The starting design is a 93-residue minibinder that lays two helices and their connecting loop against a bacterial PIN domain protein.

Target: MKILVDANIALDVLLQRQSFYVSATKVLGLSKGGIELFISASTITDIYYIVRRGLKSKETAIALLKNLLTSVDIAAVTGSEIRQAIDLEWSDFEDAVQYATGENIAVDYIVTRNTSDYTSAALPVVTPDELLGIIISNA

Starting design: DEDEERREEVREYLRFAFIFLTSLGLELLDFEFDNEDEDRFLEKNLNFAEYFRQLLQEVEDADPDDPDDLEEILEEARRKFEEFKELLEEFRQ

Predicted starting complex, target first:
């Protein structure tokens, strides 16, 4: 099973954002059960910037990224994904890039707190709690 | 100056604790959610991590002209980390 993880799920963990960090951490823990988690390469650079700014330390941001990468693999973003995203004409271009990335690596789910951003998606888009419920049901 | 050097020392302690607690939370994850003791420990571990994140913000908000503020934050952090070490020892037993 392959899952594309939205930036906010990673940020919930790395910044311990209130109300969200427990569910987000459990999502990242799915990698220990043999589920493949992916974050797109462009999302990794965004996570770095946000964590570095939030914690005011380059060294801390790098350390936290290294921790994240023990649980997730990086999905490439190439000219192919960008061209697909342009053709989608979604209101949020970055979300279109994430969708195209997930489609091209054949993910089974995209996990995000904001499923409404993906209303035109053919891929299943789920919240952390929905994903955890699905995984428990299929065990 | 001494105040800036002290502030950075407090930041480094808090960042180390935060990185450690966050990393431990990721290592403790079990795909199966039927172990109440492990789930309870995970939640407590993440709550400690969040507490240290809040202390990092308090260091930034501390009055640079009041040296007691930074020392109070550091003393609180040390007490909190001792509480966590006790929790970890209980879990390992």

On the binder's first helix, Phe18, Ile19 and Thr22 gather around target Leu64. In its loop, Phe31 and Phe33 reach target Leu30 and Ile136, respectively. On its second helix, Leu46 rests on target Tyr21, Val22 and Thr25, while Asp39 forms a salt bridge with target Lys26.

All structures and effects here are computed; none comes from a binding measurement. Each candidate edits the binder and is compared with the template, the best design so far.

## Candidate 1

I19Y+S23M+L26M+L42Y is predicted to bind far more weakly. In the template, binder Ile19, Leu26 and Leu42 lie against target Leu64, Leu28 and Lys26, respectively. Larger side chains may crowd these sites, but the candidate has no reliable placement to inspect.

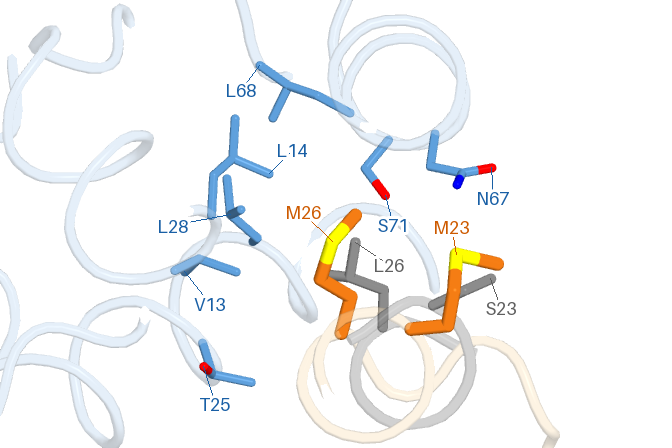
L26M and S23M near target Leu28 and Asn67, with old side chains gray, new ones orange and target residues blue. Here and below, any dashes link polar atoms that lie close in one sampled model; a bond that most other predictions lack is treated as absent in the text.

## Candidate 2

With R15Q+E27R+R53S, predicted binding is much worse. Binder Arg15 and Arg53 originally hydrogen-bond to the backbone of target Lys56 and Leu15. Shorter replacements may fall short, and the new arginine could repel nearby target Lys32, though the pose is too uncertain to tell.

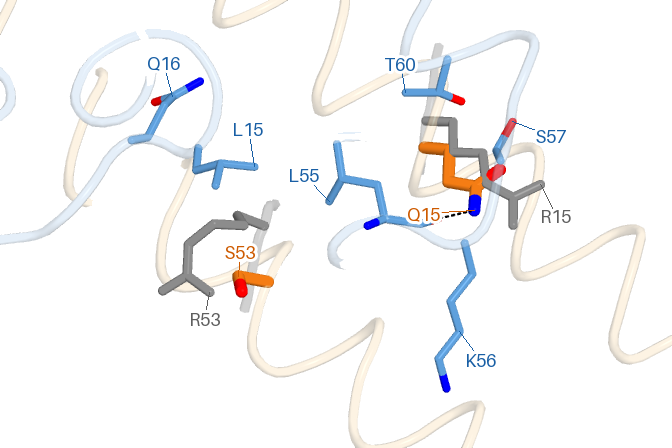
R15Q and R53S near target Leu15, Lys56 and Ser57.

## Candidate 3

L29R+F33W+L46I is also predicted to bind far worse. The edits put a charge where binder Leu29 meets target Thr25 and Lys26, enlarge the loop's ring beside target Ile136, and reshape the contact with target Tyr21. No dependable complex emerges, so the cause stays open.

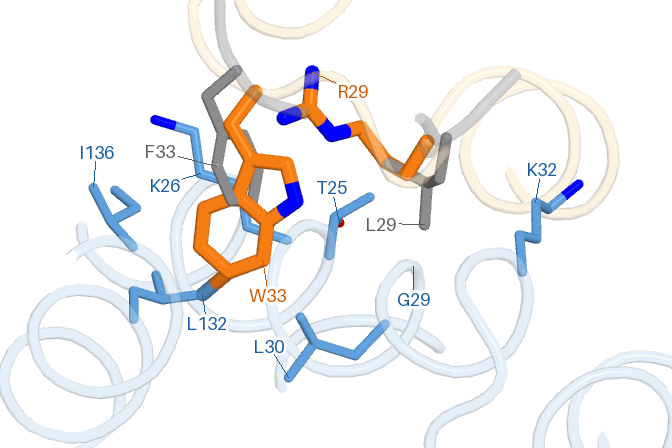
L29R and F33W near target Thr25, Lys26 and Ile136.

## Candidate 4

For T22S+A49H+R53L+L56V, the prediction is much weaker binding. Binder Thr22 loses a methyl group beside target Leu64, a ring replaces Ala49 against target Gln16, and leucine cannot supply Arg53's side-chain hydrogen bond. Any of these could matter; the new arrangement is unresolved.

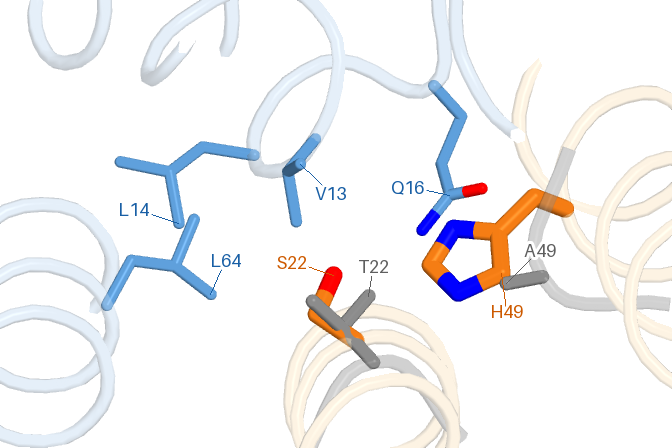
T22S and A49H near target Gln16 and Leu64.

## Candidate 5

S23D+L26V+E27G+F33M is predicted to bind far more weakly. Binder Leu26 shortens beside target Leu28, Phe33 gives up its ring near target Ile136, and glycine may loosen the first helix. These are only possibilities without a trustworthy pose, and the starting design remains the template.

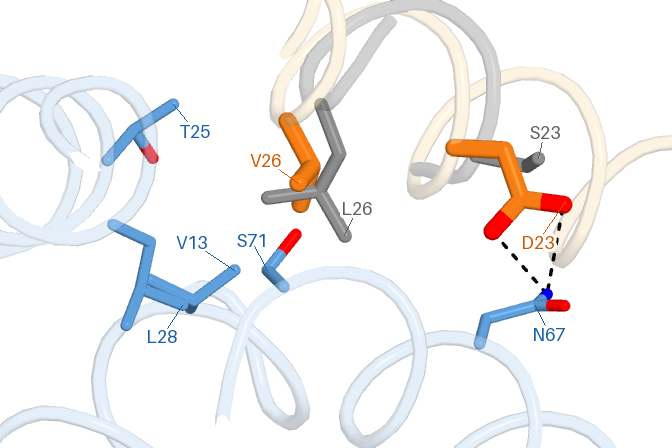
L26V and S23D near target Leu28 and Asn67.

## Candidate 6

F18Y+F33Q+L46I is predicted to bind worse. Binder Tyr18 gains a hydrogen bond to the backbone of target Leu14 but gives up packing with target Leu15 and Gln16. Binder Gln33 leaves the target, and Ile46 retains only target Tyr21. The lost nonpolar packing probably outweighs the new polar contacts.

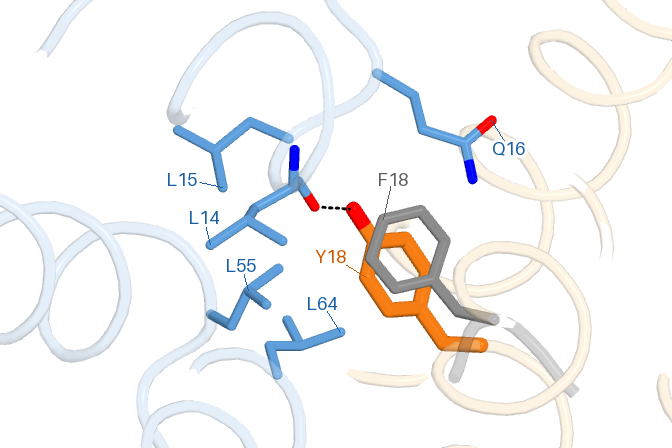
F18Y among target Leu14, Leu15, Gln16, Leu55 and Leu64.

## Candidate 7

D30G is predicted to bind more tightly. Binder Asp30 has no lasting target contact, and glycine only grazes target Lys32. Elsewhere, binder Arg15 gains a hydrogen bond to the backbone of target Leu55. Glycine may ease the turn out of the first helix, although the contacts do not establish this. The edit enters the template.

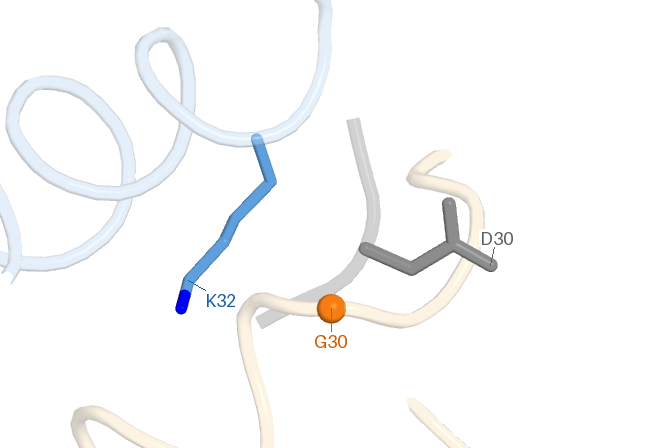
D30G near target Lys32, with the old binder laid onto the new pose.

## Candidate 8

With F33K, the design is predicted to bind more weakly. Binder Phe33 packs against target Leu30 and Lys26, whereas lysine finds no steady partner. This single edit suggests that the site favors a hydrophobic side chain over a positive one, consistent with glutamine's earlier loss of contact.

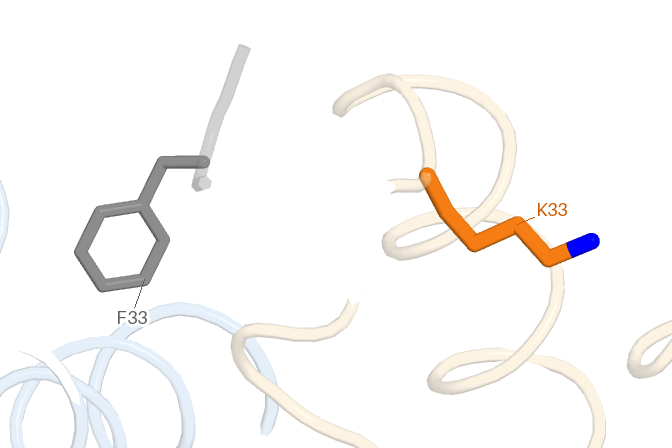
F33K, with the old binder laid onto the new pose and no target residue close enough to draw.

## Candidate 9

I19V+L29A+D37K+E50S is predicted to bind far more tightly. Binder Val19 keeps target Leu64 while releasing Thr60 and Ala63. Binder Ala29 stays on target Thr25 and adds a backbone hydrogen bond to target Lys32. Binder Ser50 hydrogen-bonds to target Gln18, while position 37 remains out of contact.

Smaller side chains may let the helices seat better, but no edit can be credited alone. All are carried forward.

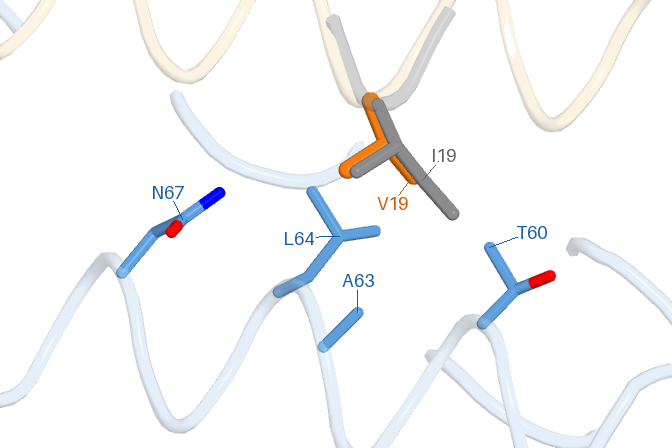
I19V near target Thr60, Ala63, Leu64 and Asn67.

## Candidate 10

Predicted binding is worse for R11K+T22I+P64A. Binder Ile22 adds target Gln16 to threonine's contact with target Leu64, while binder positions 11 and 64 stay off the target. Elsewhere, binder Phe18 loses target Leu15 and binder Glu60 loses target Lys56. The contacts do not reveal which edit is responsible.

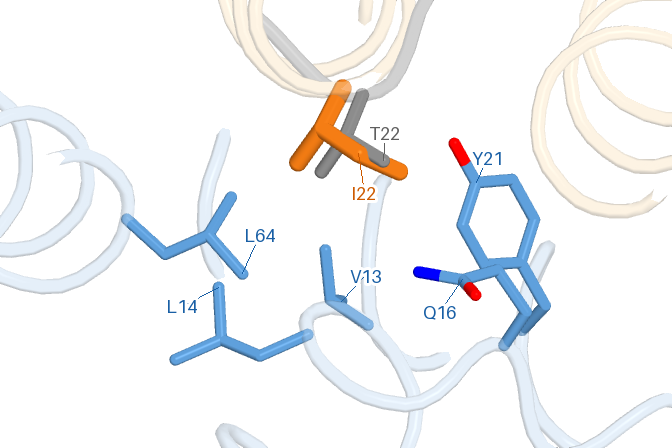
T22I near target Gln16 and Leu64.

## Candidate 11

L56I leaves predicted binding about the same. Binder Leu56 only brushes target Leu55, and isoleucine packs against it more fully. The added contact brings no clear benefit, so the template keeps leucine.

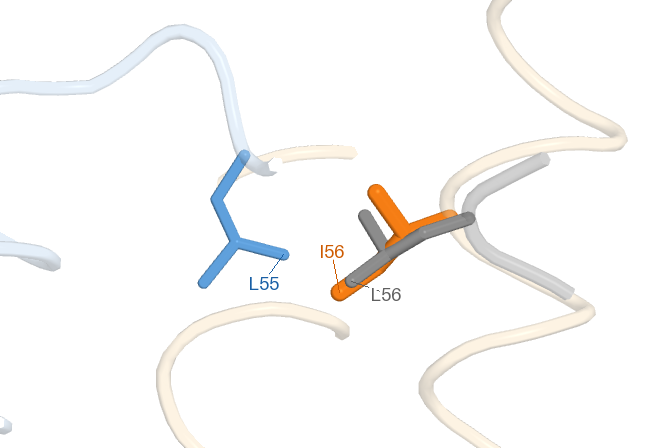
L56I beside target Leu55.

## Candidate 12

T22E+E27Y+L46F is predicted to bind much worse. Binder Glu22 hydrogen-bonds to target Gln16 but brings a charge beside target Leu14 and Leu64. Binder Phe46 shifts from target Val22 and Thr25 toward Gln16 and Gln18, while Tyr27 keeps the backbone bond to target Lys32. Burying a charge and displacing the leucine's packing could both be costly.

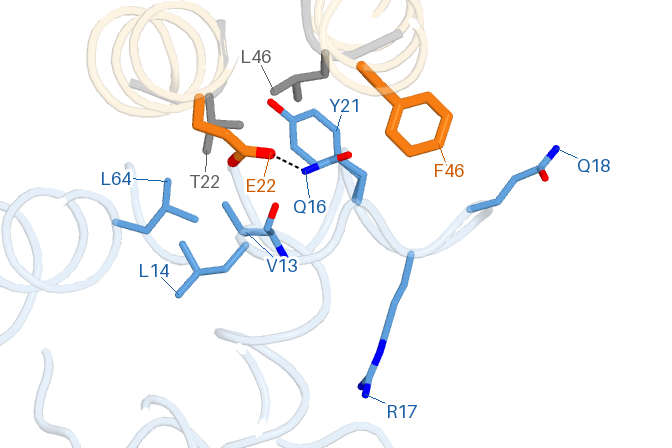
L46F and T22E near target Gln16, Gln18, Tyr21 and Leu64.

## Candidate 13

R15S+T22I+S23G is predicted to bind better. Binder Ser15 keeps target Thr60 but surrenders arginine's hydrogen bonds to the target backbone. Binder Ile22 spans target Gln16 and Leu64. Binder Gly23, like serine, skims target Asn67, which now hydrogen-bonds to the backbone of binder Val19.

Trimming may let the helix settle closer. Since T22I also appears in candidate 10, its value may depend on its companions. This combination becomes the template.

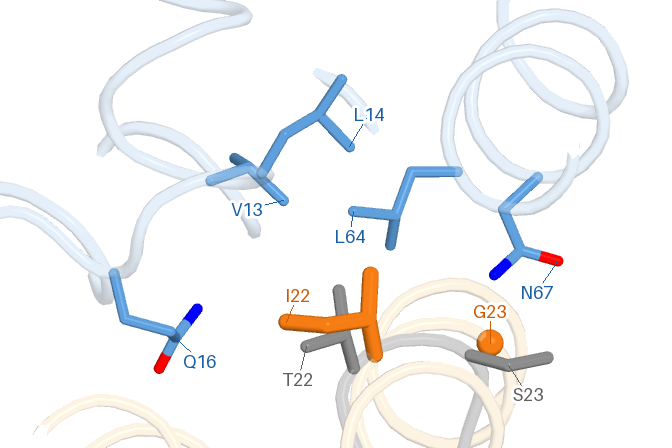
T22I and S23G near target Gln16, Leu64 and Asn67.

## Candidate 14

For I22T+R53Y+E60F, weaker binding is predicted. Binder Thr22 drops the contact with target Gln16. Binder Tyr53 still packs against target Leu15 and Leu55 but lacks arginine's hydrogen bond to the backbone of target Gly54. Binder Phe60 adds target Leu55, apparently too little to compensate.

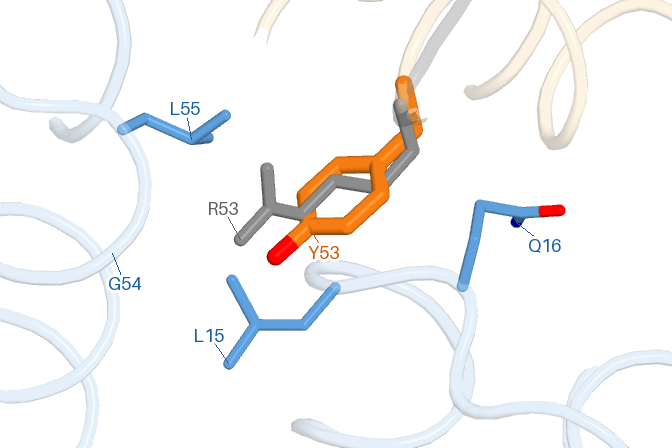
R53Y near target Leu15, Gln16, Gly54 and Leu55.

## Candidate 15

G30L+E43Y+R53N+E60L is predicted to bind worse. Binder Leu30 and Leu60 add packing with target Lys32 and Leu55, and Tyr43 stays on target Val22. Binder Asn53 trades arginine's packing and its bond to target Gly54 for a bond to the backbone of target Leu15. Losing arginine's reach or glycine's flexibility may explain the decline.

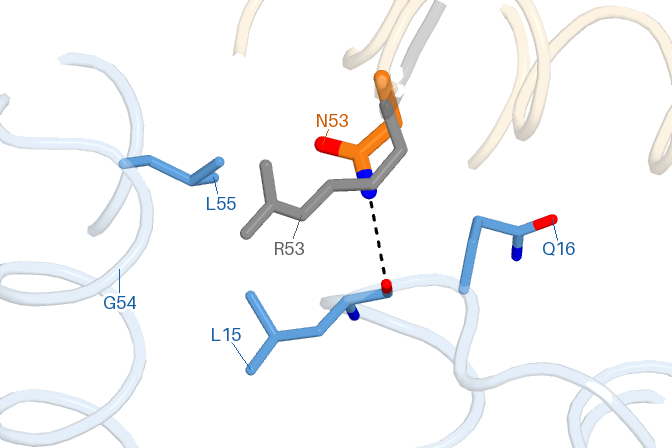
R53N near target Leu15, Gly54 and Leu55.

## Candidate 16

Predicted binding is essentially unchanged by E75A. The position lies on the binder's third helix, where neither side chain holds a target contact. The template keeps glutamate.

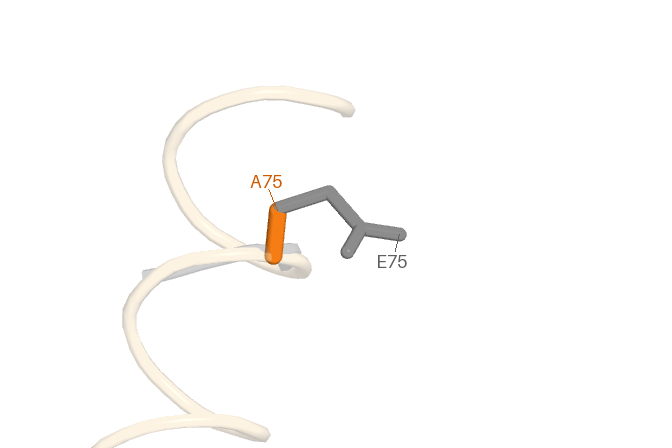
E75A, with no target residue close enough to draw.

## Candidate 17

E43H makes little difference to predicted binding. Glutamate and histidine both rest on target Val22, suggesting that this contact does not need a negative charge. The edit is not retained.

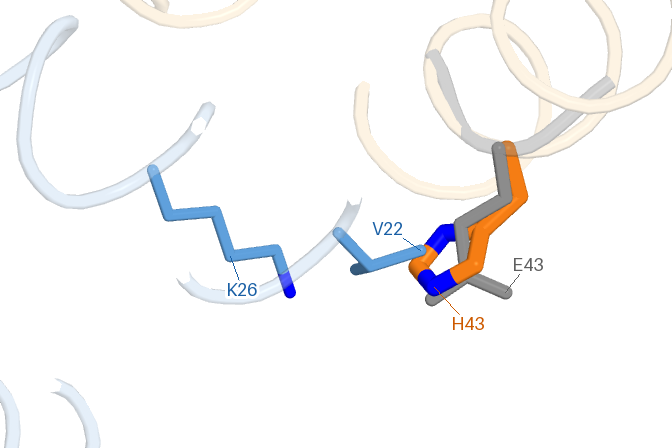
E43H near target Val22 and Lys26.

## Candidate 18

A29L+L42R+R53D is predicted to bind far more weakly. Binder Leu29 loses alanine's contact with target Thr25, and binder Arg42 places a positive charge beside target Lys26. Binder Asp53 loses arginine's packing and hydrogen bond, while Leu46 slips off target Val22 and Thr25. Repulsion and poorer fit probably combine.

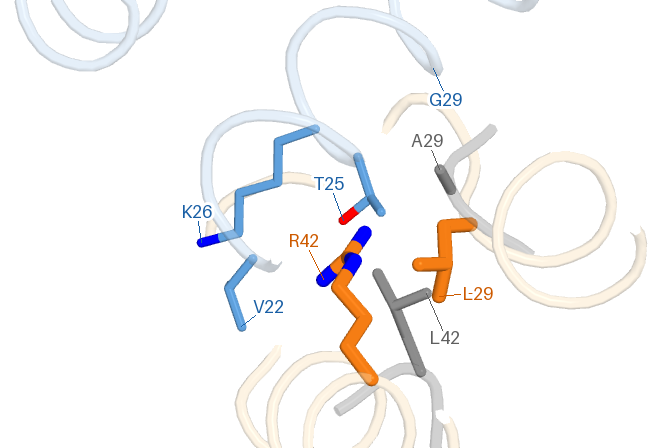
L42R and A29L near target Val22, Thr25, Lys26 and Gly29.

## What the target favors

The best design is candidate 13, which carries R15S+I19V+T22I+S23G+L29A+D30G+D37K+E50S. It is predicted to bind far better than the start, with a confidently modelled interface.

Final design: DEDEERREEVREYLSFAFVFLIGLGLELAGFEFDNEKEDRFLEKNLNFASYFRQLLQEVEDADPDDPDDLEEILEEARRKFEEFKELLEEFRQ

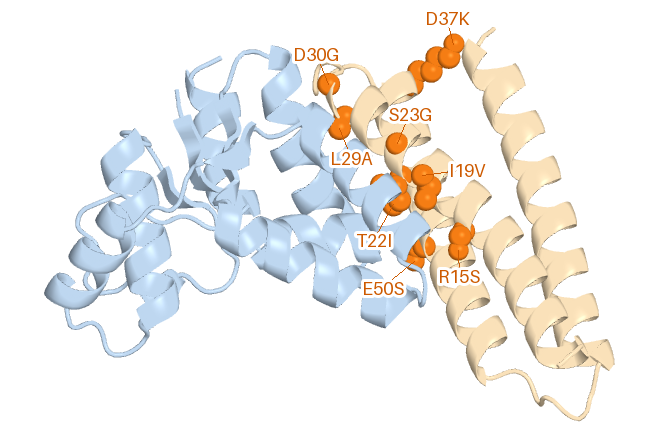
The final complex, with the target pale blue, the binder pale orange and side chains that differ from the start as orange spheres.

The predictions favor hydrophobic side chains along the binder's first helix: Phe18, Val19 and Ile22 around target Leu64, and Leu26 against target Leu28. The loop's Phe33 covers target Leu30 and Ile136, and its role is supported by a single edit. So is the benefit of glycine at binder position 30. Small residues at binder positions 15, 23, 29 and 50 are favored as parts of combinations.

On the second helix, the predictions favor keeping Leu46 against target Tyr21, Val22 and Thr25, with Leu42 and Asp39 beside target Lys26. Binder Asn47 and Ser50 supply hydrogen bonds to target Tyr21 and Gln18. Binder Arg53 offers both a long packing surface and a donor for the target backbone; every candidate replacing it fares worse, though always with other edits.

The predictions argue against lysine at binder position 33 and, less directly, against positive charge near target Lys26, an acid at binder position 22, and added bulk at binder positions 19, 29 or 46. Extra contacts alone do not ensure tighter predicted binding.